Variants of a minibinder against RsfS

The target was the ribosomal silencing factor RsfS from Alphaproteobacteria.

Target sequence: MLSLIKSTLEDDKAEDLVTIDLTDKTSLADHMVIATGSSSRRVAAMAEHIVEAIKDAGQGRASAEGTEQGDWVLVDTGDVIVHLFRPEVRAFYNIEEMWGVENPALKQQAARLY

Starting minibinder sequence: PSAKELLEAVNRVAEENGPPGIPFAAMIKRRVKEVVESSLPESEKARRVMTLLGELIRFIEKQ

A model of the two together, with the target as the first chain:
């Protein structure tokens, strides 16, 4: 499942893809995937493509939250939780920090301010 | 605690942090509903919902 999700996002040209191993950190999922899409339409499309890919592979069900706005879309596949953001939205919420992982959007911004 | 009471607790936590709109809170609510509607024993339902509520609270506190 994880490799299918990652290849789907890579084919859609998702940016700054981060994968977090959640084993022994939370019961929510085994992995978290975070990526950036350049527009609300692309974020929603990437989410839909993941849902379709999982369904087509027969790997179970997936649900998506936030597709109408496309600023932040969450795809819950059970074992993997996928977060898709527009760039500024990703920097604002900084959900990587919750798991001790640097947010690429914030890292780039900090480097520019030096 | 009953299935209805557990769902109401999750909704209260979501409301205390403003109108629902963030996808993480929506995912937690969906998973809680699935646990509540499952055939799991009531003690297991309570345990799973308490874990989910704890994750929601932890996320909110990090914002």
């Amino acid at each position: 499942m994880l490799s299918l999700i990652k290849s789907t996002l890579e084919d859609d040209k998702a940016e700054d893809l981060v994968t977090i191993d959640l084993t022994d950190k939370t019961s929510l999922a085994d992995h978290m995937v975070i990526a950036t899409g350049s527009s609300s339409r692309r974020v929603a499309a990437m989410a839909e493509h993941i849902v379709e890919a999982i369904k087509d592979a027969g790997q179970g069900r997936a649900s998506a939250e936030g597709t109408e706005q496309g600023d932040w879309v969450l795809v819950d596949t059970g074992d993997v939780i996928v977060h898709l953001f527009r760039p500024e939205v990703r920097a604002f919420y900084n959900i990587e920090e919750m798991w001790g992982v640097e947010n690429p959007a914030l890292k780039q911004q900090a480097a520019r301010l030096y | 605690p009953s299935a209805k009471e557990l769902l109401e607790a999750v909704n209260r936590v979501a409301e205390e942090n403003g109108p629902p709109g963030i996808p993480f809170a929506a995912m937690i609510k969906r998973r809680v509903k699935e646990v509540v509607e499952s055939s799991l024993p009531e003690s297991e339902k309570a345990r799973r919902v308490m874990t989910l509520l704890g994750e929601l609270i932890r996320f909110i506190e990090k914002q």

All structures and effects on binding described here were predicted by computer rather than measured.

The first mutant, K62L in the binder's third helix, was predicted to bind about as tightly as the starting design, which remained the baseline. The lysine had rested against target M98, and the leucine touched both M98 and E97. A positive charge at this position therefore seemed dispensable.

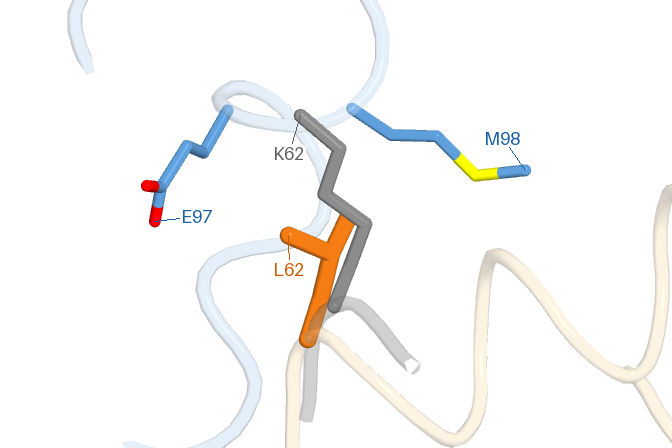
K62L beside target E97 and M98, with the old side chain in gray, the new one in orange and target residues in blue. The close-ups each come from a single predicted structure, whose polar contacts are dashed; only those that persist from model to model count as bonds in the text.

R30Y+R58I+K62G was predicted to bind more weakly and was set aside. In the baseline, binder R30 on the second helix touched target S63 and formed a salt bridge with E65, while binder R58 lay against target M98 and W99, and binder K62 against M98. The mutant could not be placed reliably on the target, so its contacts were unknown, and no single mutation could be blamed.

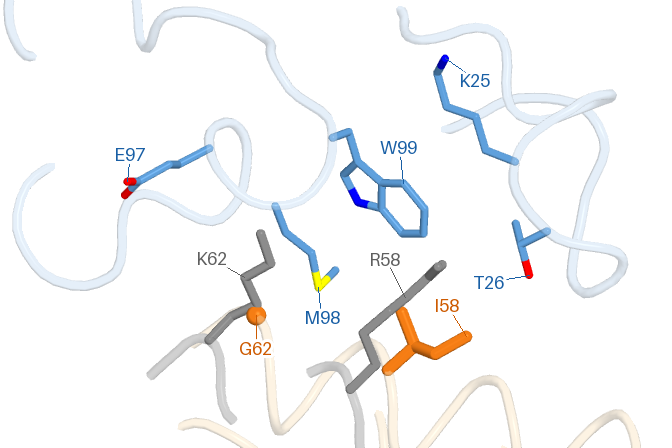
R58I and K62G, shown with target K25, T26, E97, M98 and W99.

With V32A, in the second helix, predicted binding became tighter, and this mutant became the baseline. Neither valine nor alanine made lasting contact with the target. Nearby, binder R30 exchanged its packing against target S63 for a hydrogen bond and gained a salt bridge to target D76, so the smaller side chain may have helped indirectly, by changing how the helix settled.

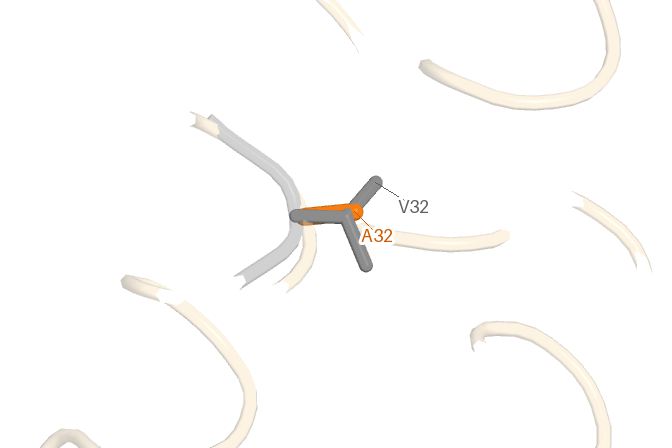
V32A, with no target residue near enough to be drawn.

K62H was predicted to bind more tightly and was carried forward. In this baseline the lysine had leaned on target E97 and M98. Histidine kept the M98 contact and formed a hydrogen bond to E97, a plausible source of the gain, since its ring can both pack and donate a hydrogen bond.

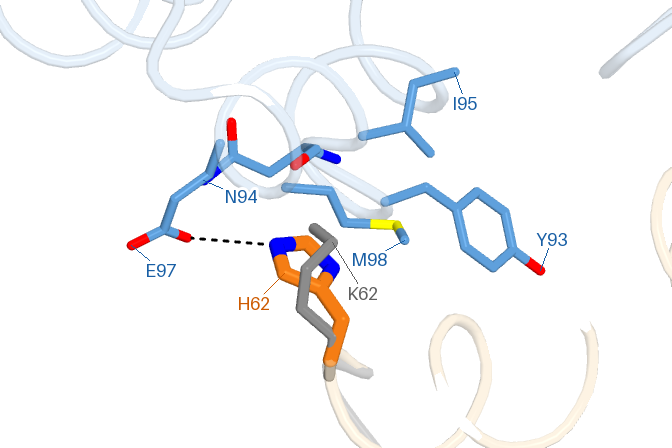
K62H among target Y93, N94, I95, E97 and M98.

For A26E+F59Y+H62N, the prediction was weaker binding, and the baseline stood. Binder A26 on the second helix had touched target E65, so glutamate there brought like charges together. On the third helix, Y59 kept the phenylalanine's contacts with target W72 and M98 but not I95. Binder N62 lost the hydrogen bond to target E97 and only grazed M98. Any of these changes could have contributed.

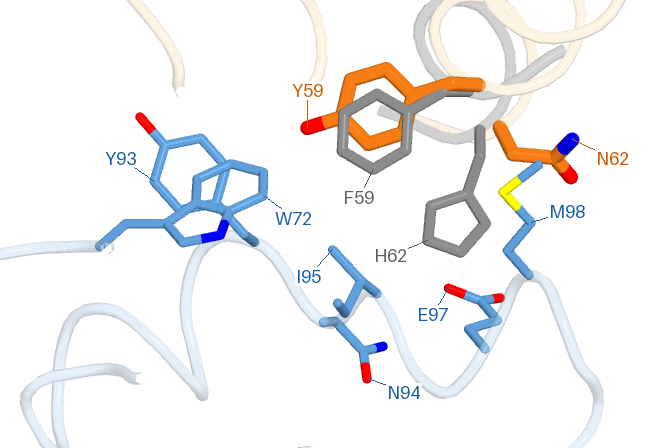
F59Y and H62N, with target W72, Y93, N94, I95, E97 and M98.

E55D+F59Y+H62L was predicted to bind far more weakly and was dropped. Like the glutamate before it, binder D55 on the third helix hydrogen-bonded to target T26 and touched L28, while binder Y59 retained target W72, I95 and M98. Binder L62 met target E97 and M98 without the hydrogen bond, and binder F24 traded target L74 for M98. These modest shifts did not explain so large a loss. F59Y had now appeared in two unfavorable combinations, but never alone.

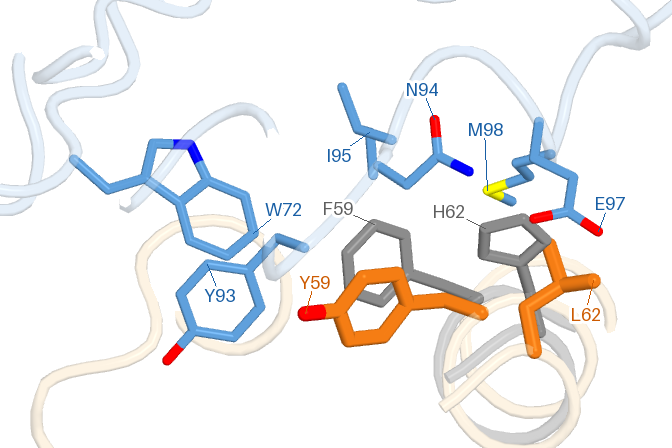
F59Y and H62L, with target W72, Y93, N94, I95, E97 and M98.

R58K left predicted binding essentially unchanged and was not kept. The arginine had packed against target M98 and W99 and hydrogen-bonded to the backbone of target K25, whereas lysine reached only M98. Binder H62 also lost its hydrogen bond to target E97, which suggested that neither bond was essential.

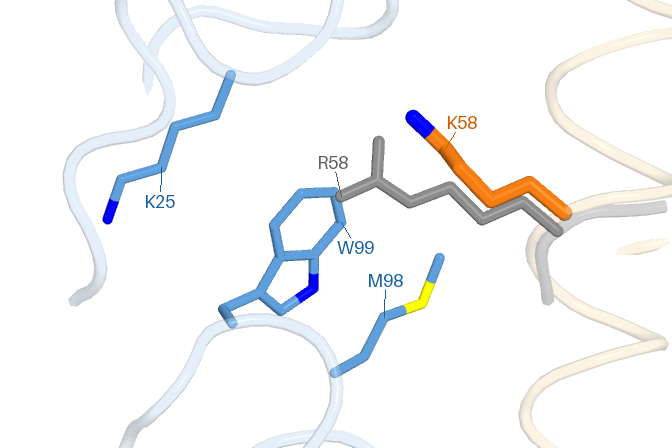
R58K near target K25, M98 and W99.

The mutant I22W+A26Y+E55L was predicted to bind much more weakly and was discarded. Binder I22, in the loop before the second helix, had rested on target W72, but tryptophan found no stable partner. Binder Y26 still touched target E65, and binder L55 kept target L28 but could not hydrogen-bond to T26. The bond from binder H62 to target E97 also disappeared. New contacts, from the binder's P20 backbone to target Y93 and from binder M27 to target L28, apparently did not compensate.

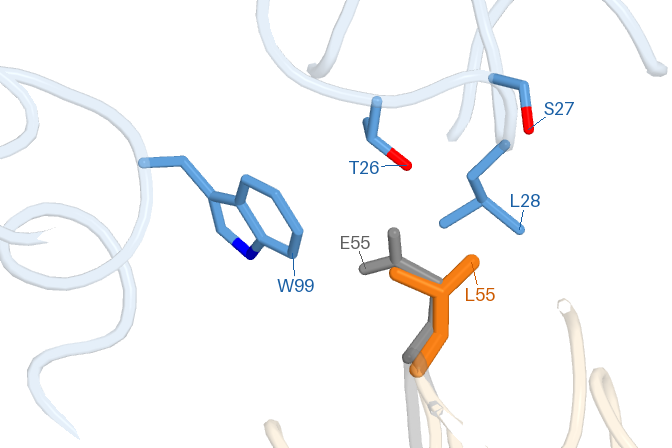
E55L, shown with target T26, S27, L28 and W99.

G18V, in a binder loop, was predicted to bind far more tightly and became the baseline. Neither residue engaged the target steadily, and the other changes were losses: binder F59 left target I95, and binder H62 lost its hydrogen bond to target E97. The contacts thus did not explain the gain. Valine allows fewer backbone conformations than glycine and may have steadied the loop.

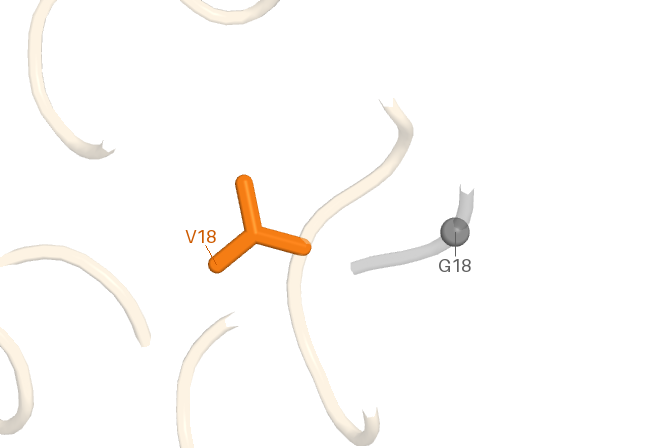
G18V, with the old binder laid onto the new pose and no target residue close enough to draw.

E55N made no appreciable difference to predicted binding, so the baseline stayed. Asparagine preserved the hydrogen bond to target T26 and the packing against L28, suggesting that the site did not need a negative charge. Elsewhere, binder H62 gained packing against target N94, and binder Q63 bonded to the backbone of target Y93, without evident benefit.

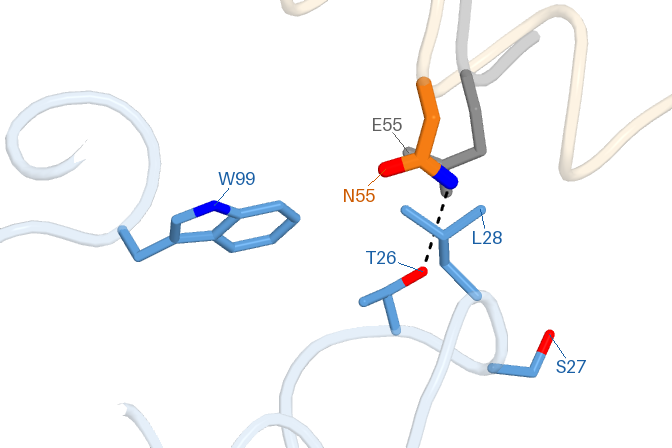
E55N beside target T26, S27, L28 and W99.

E55N+R58L+H62T was predicted to bind more tightly, and all three mutations were carried forward. Binder N55 held on to target T26 and L28. Binder L58 covered target M98 and W99, where the arginine in this baseline had reached only W99. Binder T62 stayed against target E97 and M98 but gave up the histidine's hydrogen bond to the N94 backbone. In addition, binder F24 gained target M98, binder F59 regained target I95, and binder Q63 bonded to the target's Y93 backbone. Because E55N alone had been neutral, the gain probably involved the other mutations, perhaps through leucine's fit to this nonpolar patch.

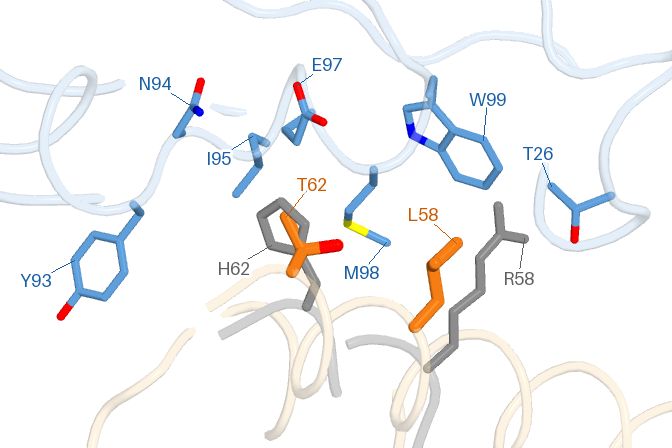
H62T and R58L, with target T26, Y93, N94, I95, E97, M98 and W99.

F24I, in the second helix, weakened predicted binding greatly and was rejected. The phenylalanine had sat among target L28, W72, L74 and M98, and no dependable bound arrangement emerged for the mutant. Isoleucine is also hydrophobic, but its smaller, branched side chain probably could not fill the space occupied by a flat ring.

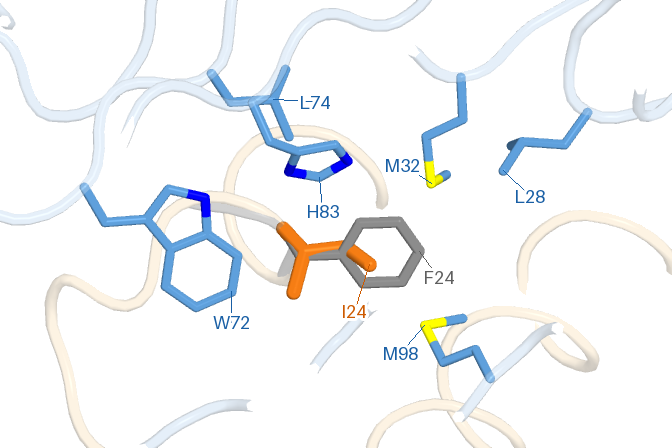
F24I laid onto the earlier design's pose, with target L28, M32, W72, L74, H83 and M98.

F24W was predicted to bind about as well as the baseline and was not adopted. Tryptophan kept target L28, W72 and M98, gave up L74, and extended to M32, I81 and H83. Binder P23 picked up target L74, while binder T62 lost target E97. The pocket seemed to accept a larger aromatic ring without rewarding its wider reach.

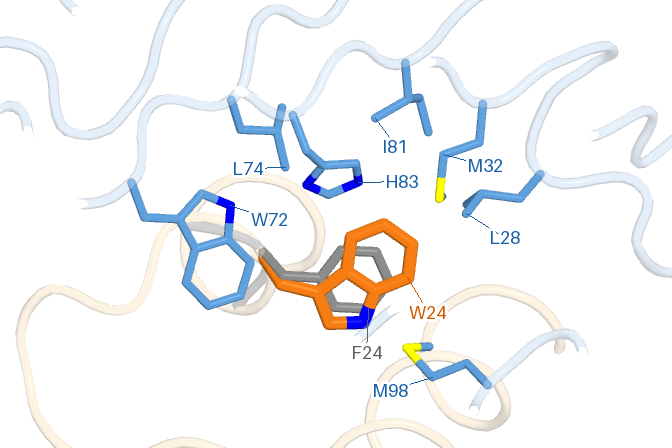
F24W among target L28, M32, W72, L74, I81, H83 and M98.

Weaker binding was predicted for I22V+F24Y+L58G, leaving the baseline in place. Binder V22 kept target W72 but lost Y93, and binder Y24 retained the phenylalanine's partners while adding target H83. Binder G58 lost target W99 and scarcely reached M98, and binder T62 slipped away from target E97. Reduced packing at positions 22 and 58 seemed the likelier cause, and glycine may also have loosened the helix, although the effects were not separated.

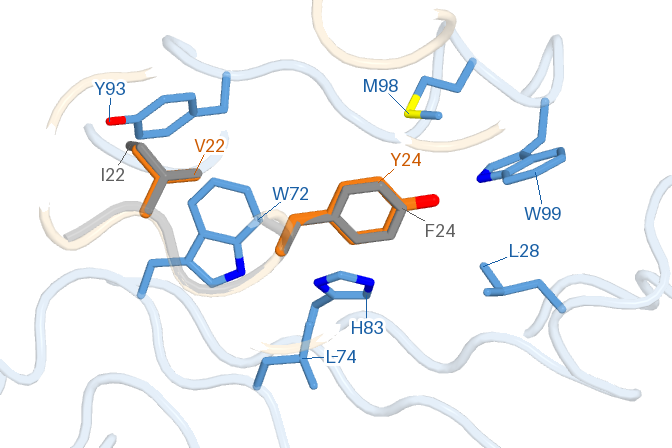
F24Y and I22V, with target L28, W72, L74, H83, Y93, M98 and W99.

I22D+A26E+N55E was predicted to bind far more weakly and was not retained. Binder D22 lost target Y93 and only brushed W72, while binder E26 again put a negative charge beside target E65. Binder E55 kept the contacts with target T26 and L28. Further off, binder F24 and L58 both lost target M98, and L58 lost W99 too. Since glutamate and asparagine had earlier been interchangeable at position 55, the acids at 22 and 26 were the stronger suspects.

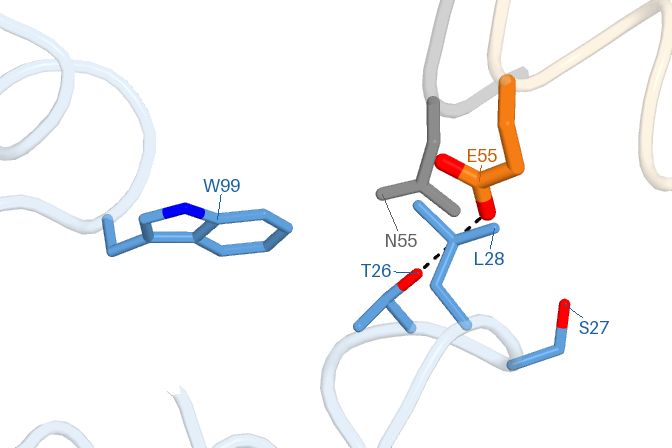
N55E beside target T26, S27, L28 and W99.

With R31N, in the second helix, predicted binding fell sharply, and the arginine stayed. It had formed a salt bridge with target D76 and hydrogen bonds to the backbone of target L28 and G78. The mutant's position on the target was too uncertain to interpret, but a short, neutral asparagine was unlikely to span that network.

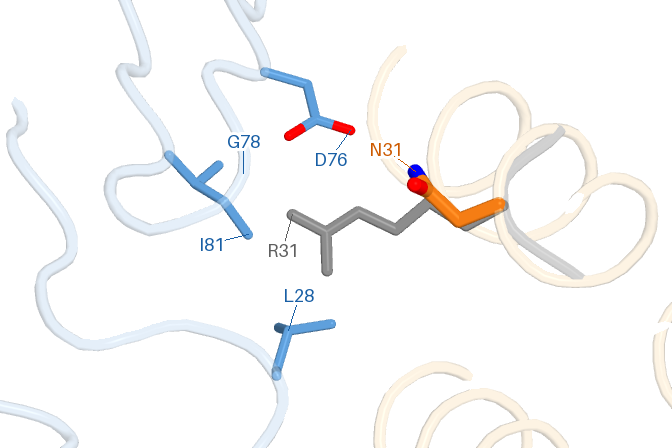
R31N laid onto the earlier design's pose, with target L28, D76, G78 and I81.

T62A was predicted to bind more weakly, so threonine was kept. Both residues touched target E97 and M98, leaving no obvious explanation in the contacts. Threonine's extra bulk may simply have made a closer fit.

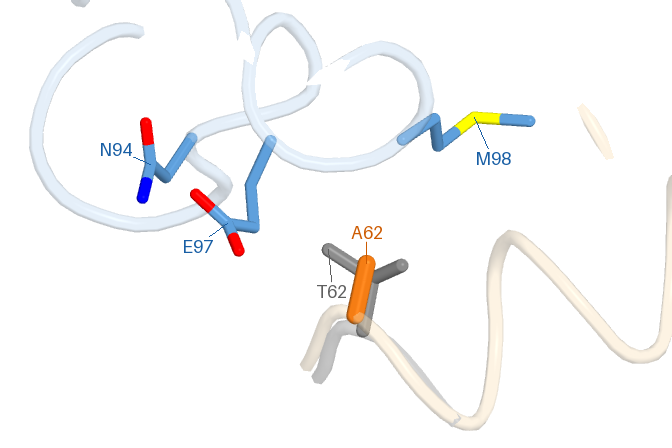
T62A near target N94, E97 and M98.

R31K was predicted to bind much more weakly and was set aside. Lysine preserved the salt bridge to target D76 but lost the backbone hydrogen bonds to L28 and G78, while binder M27 gained a contact with target L28. Taken with R31N, this implied that charge alone was insufficient, and that the site depended on arginine's broad guanidinium group donating hydrogen bonds in several directions.

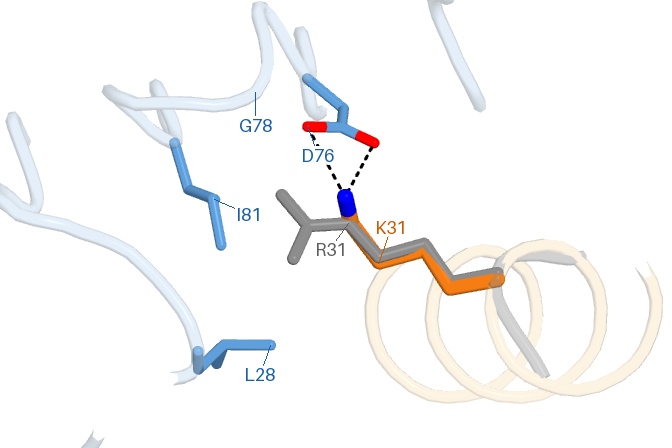
R31K, shown with target L28, D76, G78 and I81.

For I22M, predicted binding was weaker, and the baseline was unchanged. Isoleucine had touched both target W72 and Y93, whereas methionine met only W72. The branched, less flexible side chain probably fitted these aromatic residues better.

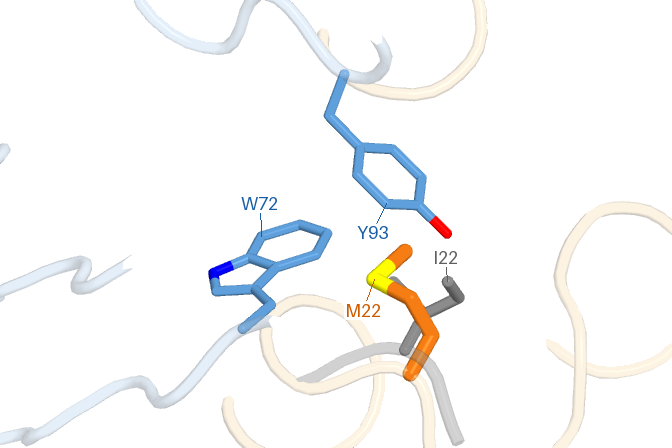
I22M beside target W72 and Y93.

The best design overall was G18V+V32A+E55N+R58L+K62T, written relative to the starting sequence. It was predicted to bind far more tightly than the start, and its interface was modelled with confidence.

Final sequence: PSAKELLEAVNRVAEENVPPGIPFAAMIKRRAKEVVESSLPESEKARRVMTLLGNLILFIETQ

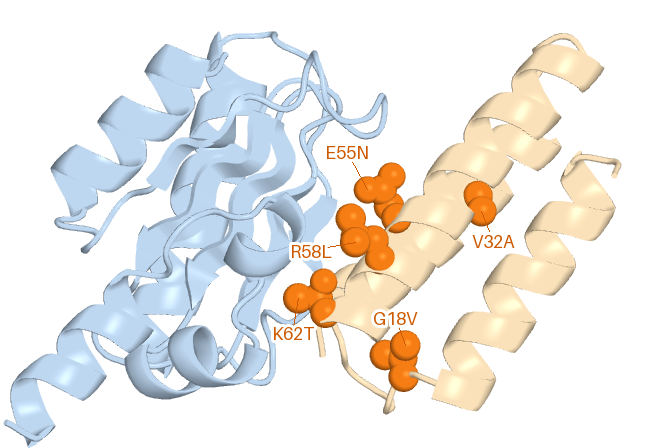
The whole final complex, with the target in pale blue, the binder in pale orange and side chains that differ from the start as orange spheres.

The predictions favored a binder anchored by two residues of its second helix. One was arginine at 31, joining target D76 to the backbone of L28 and G78. The other was an aromatic ring at 24, either phenylalanine or tryptophan, in the hydrophobic pocket around target L28, W72 and M98. In the preceding loop, isoleucine at 22 was preferred against target W72 and Y93. Binder P23 and M27 added packing, and binder R30 paired with target E65 and D76, although none of these was tested alone.

On the third helix, the predictions favored asparagine or glutamate at 55 to hydrogen-bond with target T26, together with leucine at 58 and phenylalanine at 59 over the nonpolar surface of target W72, I95, M98 and W99. The evidence for those two hydrophobic residues came from combined mutations. Position 62 accepted several side chains, with histidine preferred to lysine and threonine to alanine. Valine at 18 and alanine at 32 each improved predicted binding without steady target contact, so positions outside the interface also deserved attention.

The predictions argued most clearly against replacing binder R31, even with lysine, and against losing the ring at 24. Less directly, they disfavored acids at 22 and 26, tryptophan at 22, aspartate or leucine at 55, glycine at 58 and tyrosine at 59, all of which were seen only alongside other mutations.